A lone tryptophan sits on a helix of the target, a rhodanese-like domain-containing protein from a Candidatus Woesearchaeota archaeon, in a site that mixes hydrophobic and charged side chains. The binder modelled against this site is a 120-residue nanobody.

Target sequence: MITKINVQEAKDLILKNKSKSDFVILDVRTMEEYNEEHIPSALNIDIRRDDFDEEIAKLNRKKTYLVHCHSGQRSSRAVELMEEWGFTKLYNVVGLLFGH

Starting nanobody: QVQLQESGGGLVQAGGSLRLSCAASGRTFGFKTYAWFRQTPGKEREFVAAIVGIGDVLLYADSVKGRLTISRGNAKNTVSLQMNVLKPDDTAVYYCAAFDYQGYNFKYYWGQGTQVTVSS

Folding the sequences together gives this model.
């Protein structure tokens, strides 16, 4: 199940779940974007890399994932793939998370 | 044009085995990622197994883990699903899928499906 959320909802969920090991923030932007600024503790898997599917396949599908990029376009594609492969607890962040 | 063709389906008694095969055509180098899905009437399509990327990372649904095995076939651009210790609950149409990754755009190509029926 994919739940589309806005930036404020994403911030609230991150705060509520910050100490839970079964909640993962997944940043699908480039490593360069991630290194410039990112949500603390976010896992970075760049959707544009040739090994994106391989790296997604290594994740624990039973966990909850909050998936984001810059504005939502890349993260929307990522959650589609993840849902097809049996990920069931997905939040797709749509909006400018970093406010630039 | 990419085409996927499943084979190996049929009727089998509970506890038995089947081997499904899928051949991909219409792509010079084939695909790095293949998956199997299944669907029973009135239910949504269910993920079964995938073999992912150059590293052959294996992924299985919990319901089939230990009983079903995905592997690349002997023939080029093929994938197989070895199905052991089959149960009536495994009765479904099984679909082969191949994943085409081009930047951040992906597309699954789907086969026509092959029926597997497990009788008690």
């Amino acid at each position: 199940m994919i739940t589309k959320i806005n930036v404020q909802e994403a911030k609230d969920l991150i705060l509520k779940n910050k100490s839970k090991s079964d909640f993962v923030i997944l940043d699908v932007r480039t490593m360069e974007e991630y290194n410039e600024e990112h949500i603390p503790s976010a896992l970075n898997i760049d959707i544009r890399r040739d090994d994106f599917d391989e790296e997604i396949a290594k994740l624990n599908r039973k966990k909850t994932y909050l998936v984001h990029c810059h504005s939502g376009q890349r993260s929307s594609r990522a959650v589609e793939l993840m849902e097809e492969w049996g990920f069931t607890k997905l939040y797709n962040v749509v909006g400018l998370l970093f406010g630039h | 044009q990419v085409q996927l063709q499943e084979s190996g389906g049929g009727l089998v008694q509970a506890g038995g085995s089947l081997r499904l095969s899928c051949a991909a055509s219409g792509r010079t180098f084939g695909f790095k990622t293949y998956a199997w899905f299944r669907q029973t009437p009135g239910k949504e399509r269910e993920f079964v197994a995938a073999i992912v990327g150059i590293g052959d990372v294996l992924l299985y649904a919990d319901s089939v883990k230990g009983r079903l095995t995905i592997s690349r076939g002997n023939a080029k651009n093929t994938v197989s699903l070895q199905m052991n210790v089959l149960k009536p609950d495994d009765t479904a149409v099984y679909y082969c899928a191949a994943f085409d990754y081009q930047g951040y755009n992906f597309k699954y190509y789907w086969g026509q499906g092959t029926q597997v029926t497990v009788s008690s």

Every structure and every effect on binding described here is computed, and none is measured. Numbering runs sequentially along each chain and follows no antibody scheme. Each mutant is made from the best design so far, called the working design, and is compared with it.

## Mutant 1: positions 99 and 101

Problem: Can I order Phe99→Gly + Tyr101→Ser without worrying about losing binding?

Solution: No, predicted binding drops. In the binder's CDR3 loop, Phe99 rests against target Asp53 and Leu81, while Tyr101 touches target Phe52 and hydrogen-bonds to the backbone of Ile47. Gly99 makes no lasting contact, Ser101 meets only target Asp53, and binder Tyr108 loses target Glu84 and Trp85. Removing both rings probably leaves the interface underfilled, though neither replacement can be blamed alone. The starting nanobody remains the working design.

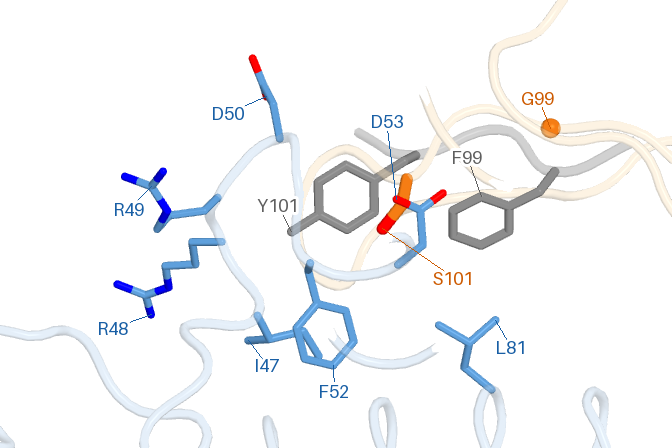
Phe99→Gly + Tyr101→Ser, with old side chains gray, new ones orange, and target residues including Ile47, Phe52, Asp53 and Leu81 blue. The close-ups each come from a single predicted structure, whose polar contacts are dashed; the text goes by what most predictions agree on, which may be fewer bonds.

## Mutant 2: position 53

Problem: How is binding affected by Gly53→Ile?

Solution: Very negatively, the prediction says. Binder Gly53, in CDR2, only grazes target Glu54, yet with isoleucine there the nanobody cannot be placed reliably on the target. The loop may need the small size or backbone freedom of glycine, which stays.

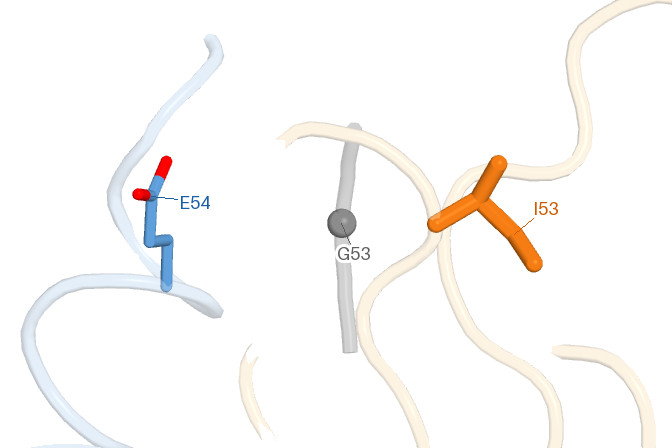
Gly53→Ile beside target Glu54.

## Mutant 3: positions 55 and 57

Problem: Does Gly55→Asp + Val57→Gln do anything to binding at all?

Solution: Yes, it greatly weakens predicted binding, and the pair is dropped. In CDR2, the Gly55 backbone hydrogen-bonds to target Glu54, and Val57 lies against target Glu54, Ala57 and Lys58. Asp55 has no stable partner, and Gln57 keeps only Lys58. An acid may be unwelcome so near Glu54, but its effect cannot be separated from the loss of the valine. A new salt bridge from binder Lys32 to target Glu54 does not compensate.

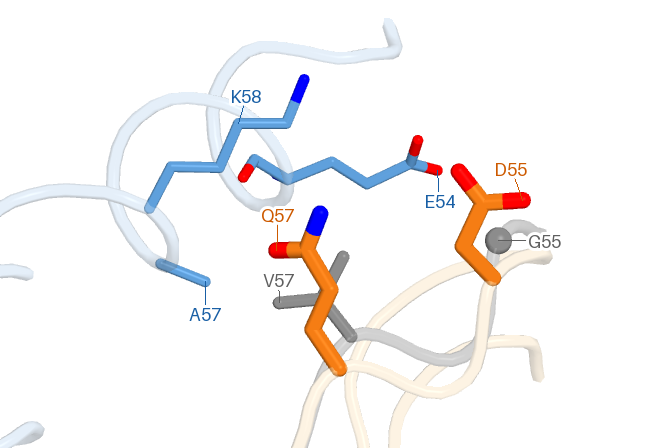
Gly55→Asp + Val57→Gln with target Glu54, Ala57 and Lys58.

## Mutant 4: position 54

Problem: Does the Ile54→Tyr mutant retain, exceed or fall short of the working design's binding?

Solution: It is predicted to fall short and is set aside. Ile54 in CDR2 just brushes target Glu54, and tyrosine finds no steady contact. Binder Gly55 and Val57 lose their hold on Glu54, while binder Asp56 comes close to that like charge. The ring seems to disturb the loop without gaining a partner of its own.

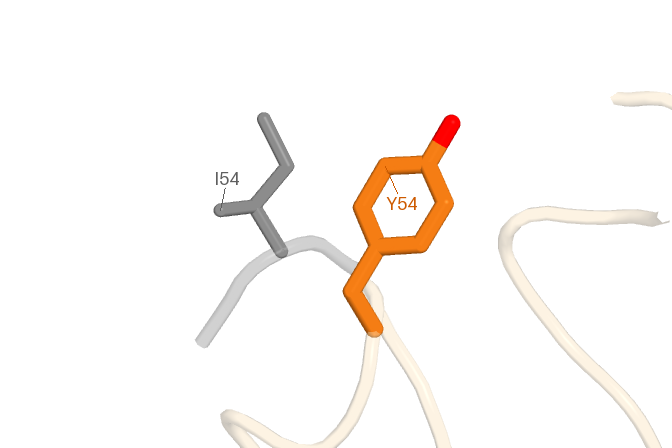
Ile54→Tyr, with no target residue near enough to draw.

## Mutant 5: position 53

Problem: Can I order Gly53→Val and count on keeping binding?

Solution: No, binding is expected to drop sharply, so glycine stays. Its faint contact with target Glu54 gives way to a complex with no dependable arrangement. Valine is smaller than isoleucine but also branches next to the backbone, a shape this part of CDR2 apparently cannot accommodate.

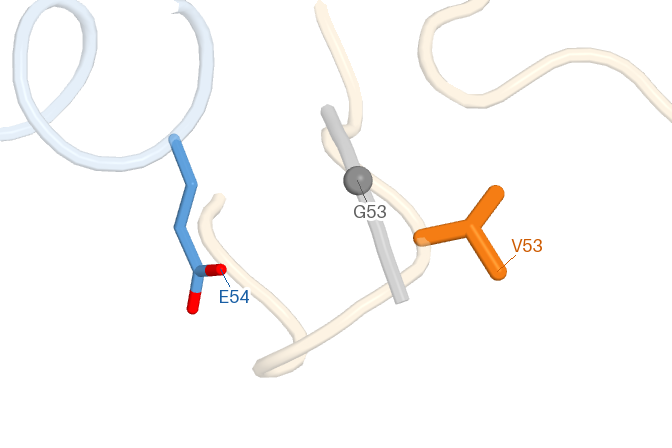
Gly53→Val beside target Glu54.

## Mutant 6: position 59

Problem: How is binding affected by Leu59→Gln?

Solution: Negatively, by a wide computed margin. Leu59, at the end of CDR2, leans on target Arg61 and Trp85. Glutamine is similar in size but polar, and it leaves the binding mode uncertain. Leucine is kept, and probably suits the tryptophan ring and the hydrocarbon stem of the arginine better.

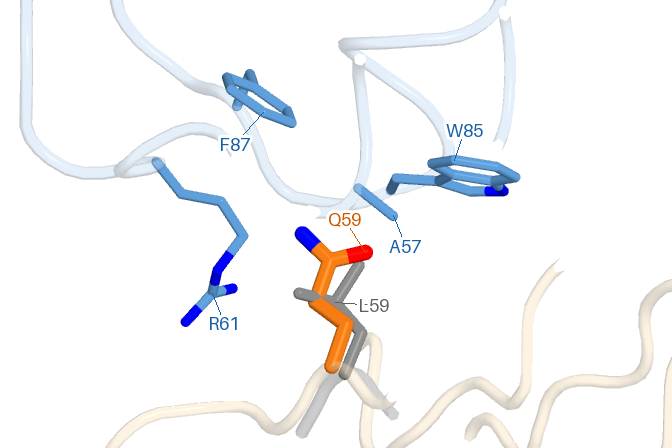
Leu59→Gln among target Ala57, Arg61, Trp85 and Phe87.

## Mutant 7: position 59

Problem: Does Leu59→Asp do anything to binding at all?

Solution: Yes, modelled binding becomes much weaker, and leucine stays. Aspartate could in principle pair with target Arg61, but no credible complex emerges. As with glutamine, the likely cost is the loss of nonpolar cover for target Trp85. A nearby opposite charge is no guarantee of a gain.

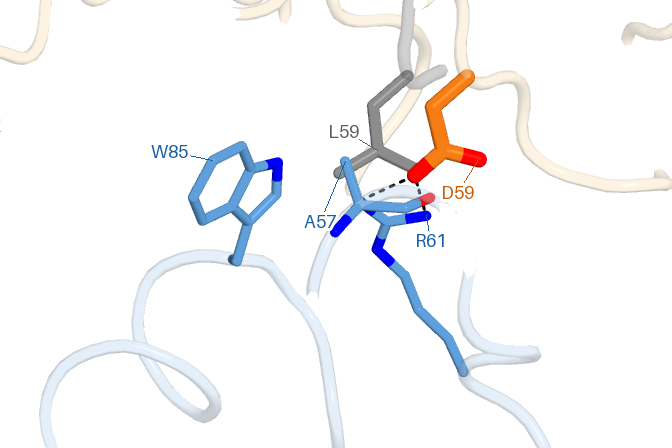
Leu59→Asp with target Ala57, Arg61 and Trp85.

## Mutant 8: position 33

Problem: Does the Thr33→Arg mutant retain, exceed or fall short of the working design's binding?

Solution: It falls far short in the prediction and is discarded. Thr33 in CDR1 hydrogen-bonds to target Asp53. Arginine complements that acid in charge, yet the nanobody no longer settles into a convincing position. A gap that short threonine spans may be too tight for so long a side chain.

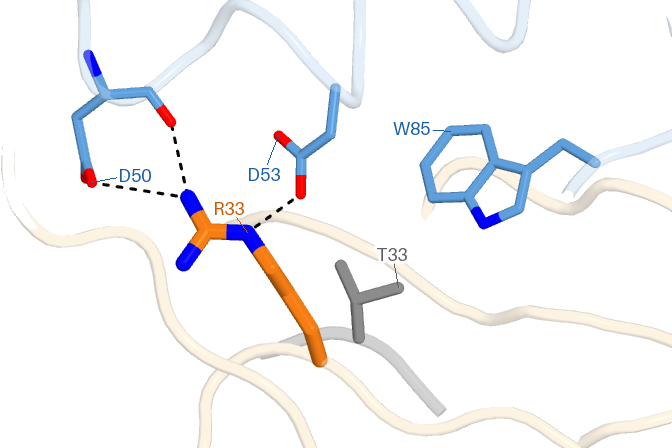
Thr33→Arg with target Asp50, Asp53 and Trp85.

## Mutant 9: positions 55 and 106

Problem: Can I order Gly55→Leu + Phe106→Pro without worrying about losing binding?

Solution: No, a large loss is predicted, and neither replacement is kept. Binder Gly55 bonds through its backbone to target Glu54. Phe106 in CDR3 does the same to target Arg77 and also lies against Arg77 and Leu81. The mutant has no trustworthy placement. Leucine may crowd CDR2, and proline removes an aromatic ring and the backbone NH, so either could be responsible.

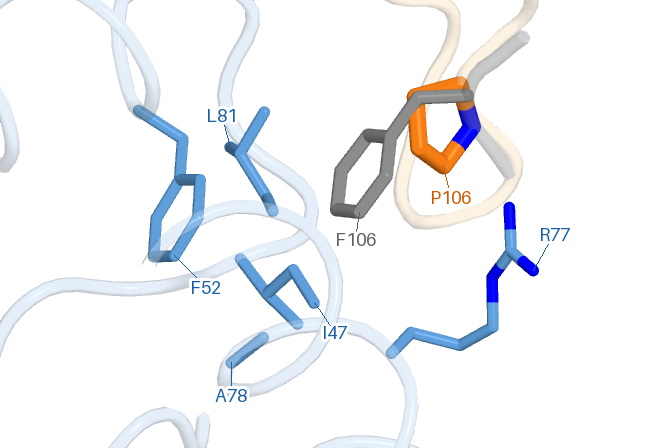
Phe106→Pro with target Ile47, Phe52, Arg77, Ala78 and Leu81.

## Mutant 10: position 54

Problem: How is binding affected by Ile54→Phe?

Solution: Negatively, as modelled, so isoleucine stays. Its light touch on target Glu54 is lost, and phenylalanine gains no lasting partner. Binder Lys32 reaches target Asp53 and the backbone of Asp50, as it does in the tyrosine mutant, without rescuing the design. Both rings fare worse, which points to aromatic bulk more than to the tyrosine hydroxyl.

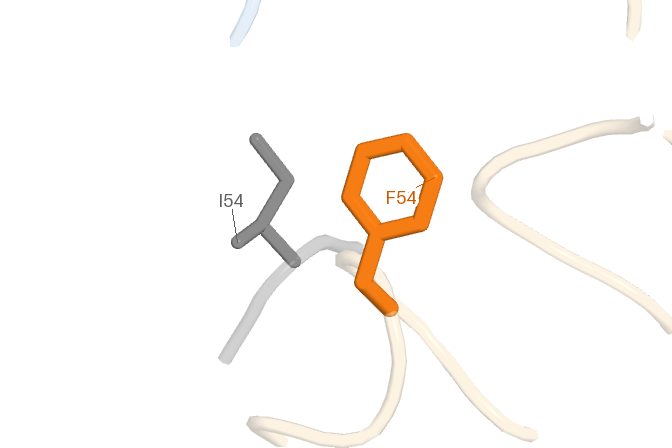
Ile54→Phe, with no target residue close enough to show.

## Mutant 11: position 52

Problem: Does Val52→Arg do anything to binding at all?

Solution: Yes, it severely weakens computed binding. Val52 in CDR2 nestles among target Asp53, Glu54, Ala57 and Trp85. Despite the neighbouring acids, arginine yields no well-defined complex. This spot appears to reward a compact nonpolar shape, and valine is retained.

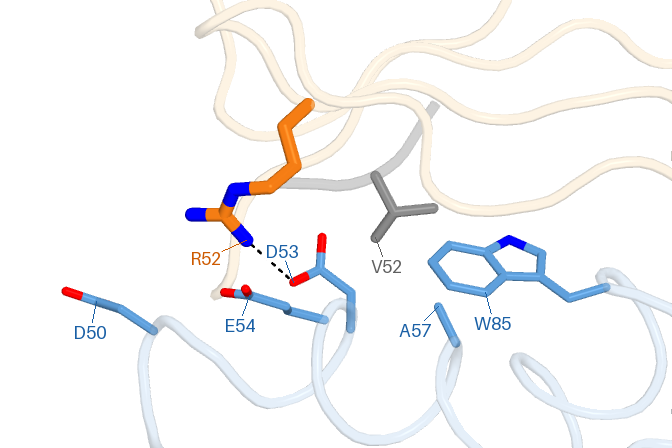
Val52→Arg among target Asp50, Asp53, Glu54, Ala57 and Trp85.

## Mutant 12: position 108

Problem: Does the Tyr108→Arg mutant retain, exceed or fall short of the working design's binding?

Solution: It is predicted to exceed it. Tyr108 in CDR3 lies against target Glu84 and hydrogen-bonds to Trp85. Arginine gives up that bond but keeps the packing and adds a salt bridge to Glu84. The charge pairing probably pays because the long side chain fits here without displacing other contacts. This mutant becomes the working design.

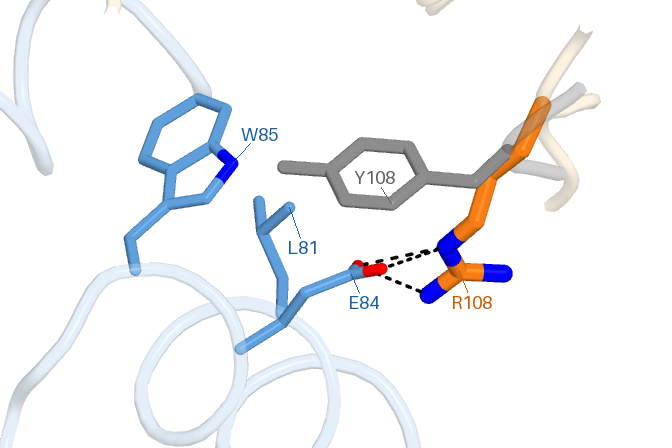
Tyr108→Arg with target Leu81, Glu84 and Trp85.

## Mutant 13: position 101

Problem: Can I order Tyr101→Leu and count on keeping binding?

Solution: Yes, binding is expected to improve greatly. Tyr101 in CDR3 bonds to the backbone of target Ile47 and touches Phe52 and Asp53. Leucine instead sits against target Asp53, Leu81 and Trp85. Binder Phe99 now reaches Trp85 too, binder Phe106 meets Ile47, and the backbone of binder Ile54 bonds to target Glu54. Closer hydrophobic packing plausibly outweighs the lost hydrogen bond. Leu101 joins Arg108 in the working design.

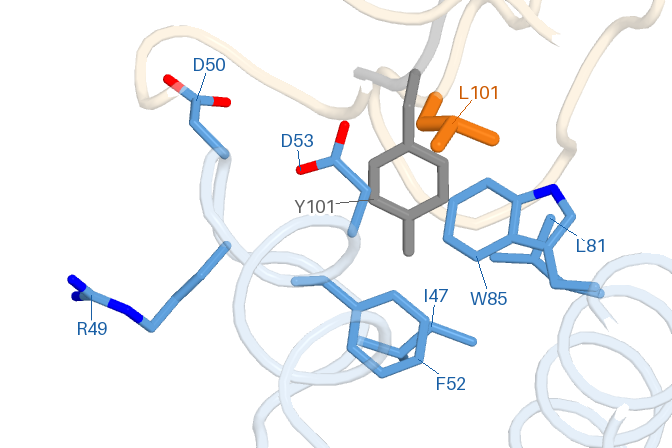
Tyr101→Leu with target residues including Ile47, Phe52, Asp53, Leu81 and Trp85.

## Mutant 14: positions 52 and 99

Problem: How is binding affected by Val52→Thr + Phe99→Lys?

Solution: Very negatively in the model, and the pair is not kept. Binder Thr52 holds on to target Asp53 and Glu54 but loses the valine's contacts with Ala57 and Trp85. Binder Lys99 keeps target Leu81 and forms a salt bridge with Asp53, but also leaves Trp85. Binder Leu101 loses some of its packing as well. Together the polar replacements seem to cost more around the tryptophan than the salt bridge returns.

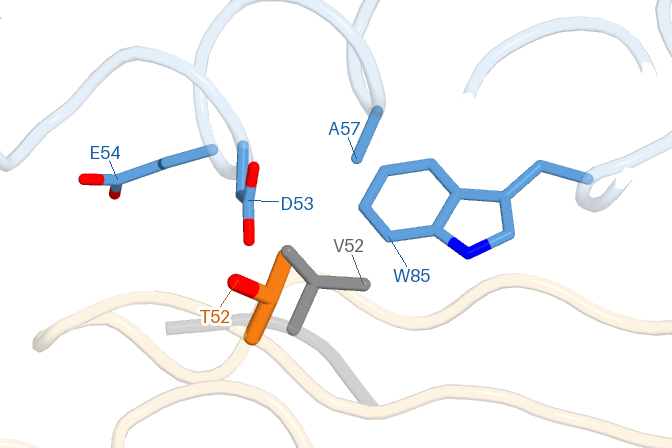
Val52→Thr with target Asp53, Glu54, Ala57 and Trp85.

## Mutant 15: positions 33 and 99

Problem: Does Thr33→Trp + Phe99→Leu do anything to binding at all?

Solution: Yes, predicted binding is far weaker, so the working design stands. Binder Thr33 bonds to target Asp53 and touches Trp85, while Phe99 covers target Leu81 and Trp85. The mutant's position on the target is unresolved. Tryptophan may be too bulky at 33, as arginine seems to be, but the loss of the ring at 99 could also contribute.

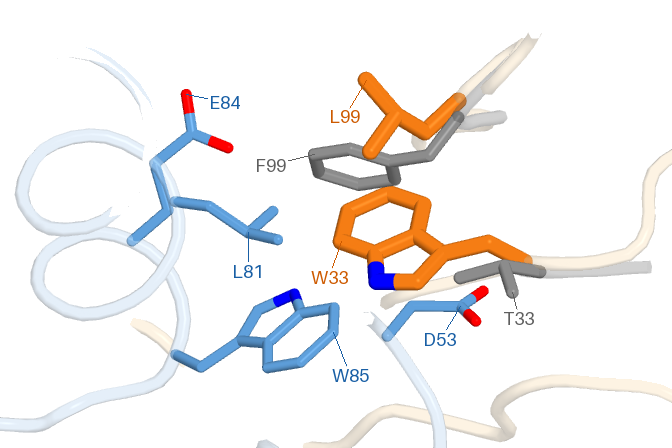
Thr33→Trp + Phe99→Leu with target Asp53, Leu81, Glu84 and Trp85.

## Mutant 16: positions 99 and 108

Problem: Does the Phe99→Gly + Arg108→Ile mutant retain, exceed or fall short of the working design's binding?

Solution: Its computed binding falls far short, and it is dropped. Glycine removes the ring that covers target Leu81 and Trp85, and isoleucine cannot form the salt bridge to target Glu84. No reliable complex results. Both replacements presumably loosen CDR3 from the same helix, in unknown shares.

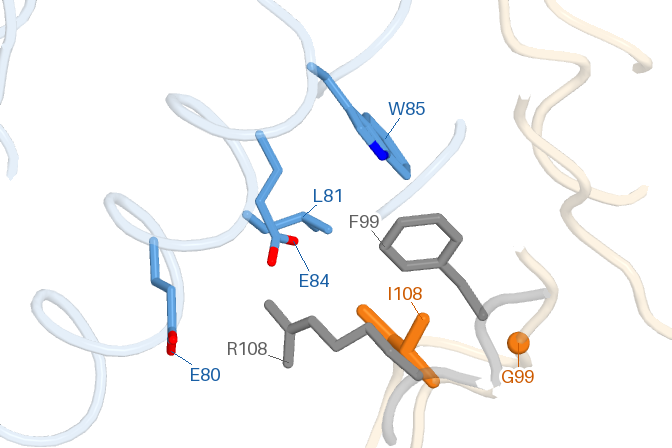
Phe99→Gly + Arg108→Ile laid onto the earlier design's pose, with target Glu80, Leu81, Glu84 and Trp85.

## Mutant 17: positions 99 and 101

Problem: Can I order Phe99→Tyr + Leu101→Lys without worrying about losing binding?

Solution: Yes, binding is predicted to improve. Binder Tyr99 keeps the ring against target Leu81 and Trp85, extends to Glu84, and hydrogen-bonds to both Glu84 and Trp85. Binder Lys101 trades the leucine's packing on target Asp53, Leu81 and Trp85 for hydrogen bonds to the backbone of target Ile47, Arg48 and Arg49, a loop whose carbonyls likely suit its amine. Binder Phe37 gains contact with Glu84, while binder Ile54 loses its bond to target Glu54. Neither replacement can be credited alone, and both are carried forward.

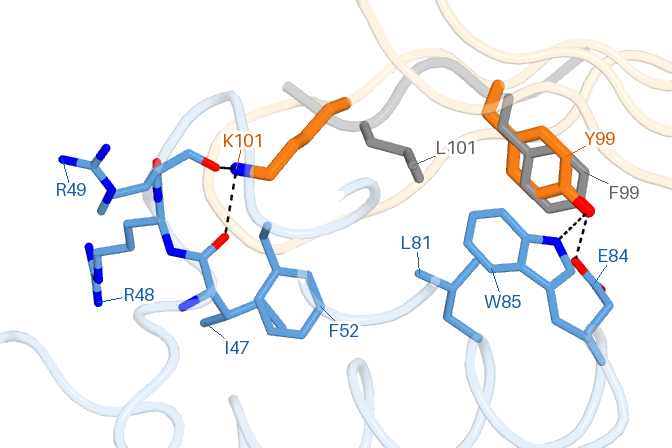
Phe99→Tyr + Leu101→Lys with target Ile47, Arg48, Arg49, Phe52, Leu81, Glu84 and Trp85.

## What the predictions favor

The best design overall carries Phe99→Tyr + Tyr101→Lys + Tyr108→Arg. It is predicted to bind far better than the starting nanobody, and its interface is modelled with confidence.

Final nanobody: QVQLQESGGGLVQAGGSLRLSCAASGRTFGFKTYAWFRQTPGKEREFVAAIVGIGDVLLYADSVKGRLTISRGNAKNTVSLQMNVLKPDDTAVYYCAAYDKQGYNFKRYWGQGTQVTVSS

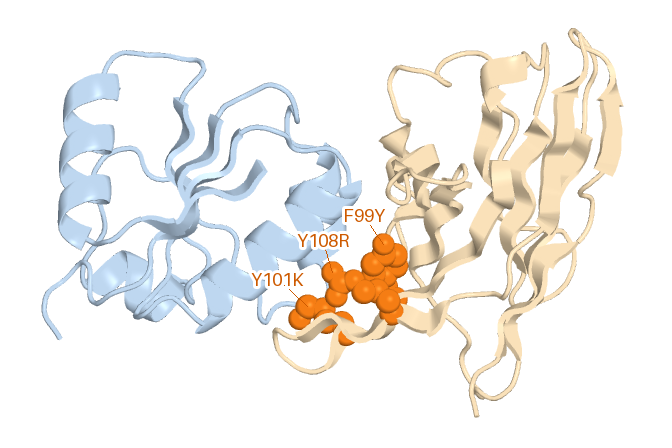
The whole final complex, with the target pale blue, the binder pale orange, and side chains that differ from the start as orange spheres.

The predictions favor a binder that surrounds target Trp85 and Leu81 with nonpolar surface. That means compact Val52, hydrophobic Leu59 and an aromatic ring at 99, supported by Phe47 and Phe106. Every mutant lacking the ring at 99 fares worse, although each also carries a second replacement.

Around this core, they favor polar groups that fit their partners: short Thr33 for target Asp53, Arg108 for target Glu84, and Tyr99 for target Glu84 and Trp85. Binder position 101 has more than one favored option, with leucine joining the hydrophobic patch, or lysine, in the company of Tyr99, reaching the backbone of the target loop.

They disfavor branched side chains at binder Gly53, aromatic rings at 54, polar residues at 59 and arginine at 33 or 52, even with an opposite charge nearby. Binder Gly55 and Val57 also look worth keeping, though that evidence comes only from paired replacements. On this target, added charge is predicted to help where it appears to have room and leaves the tryptophan covered.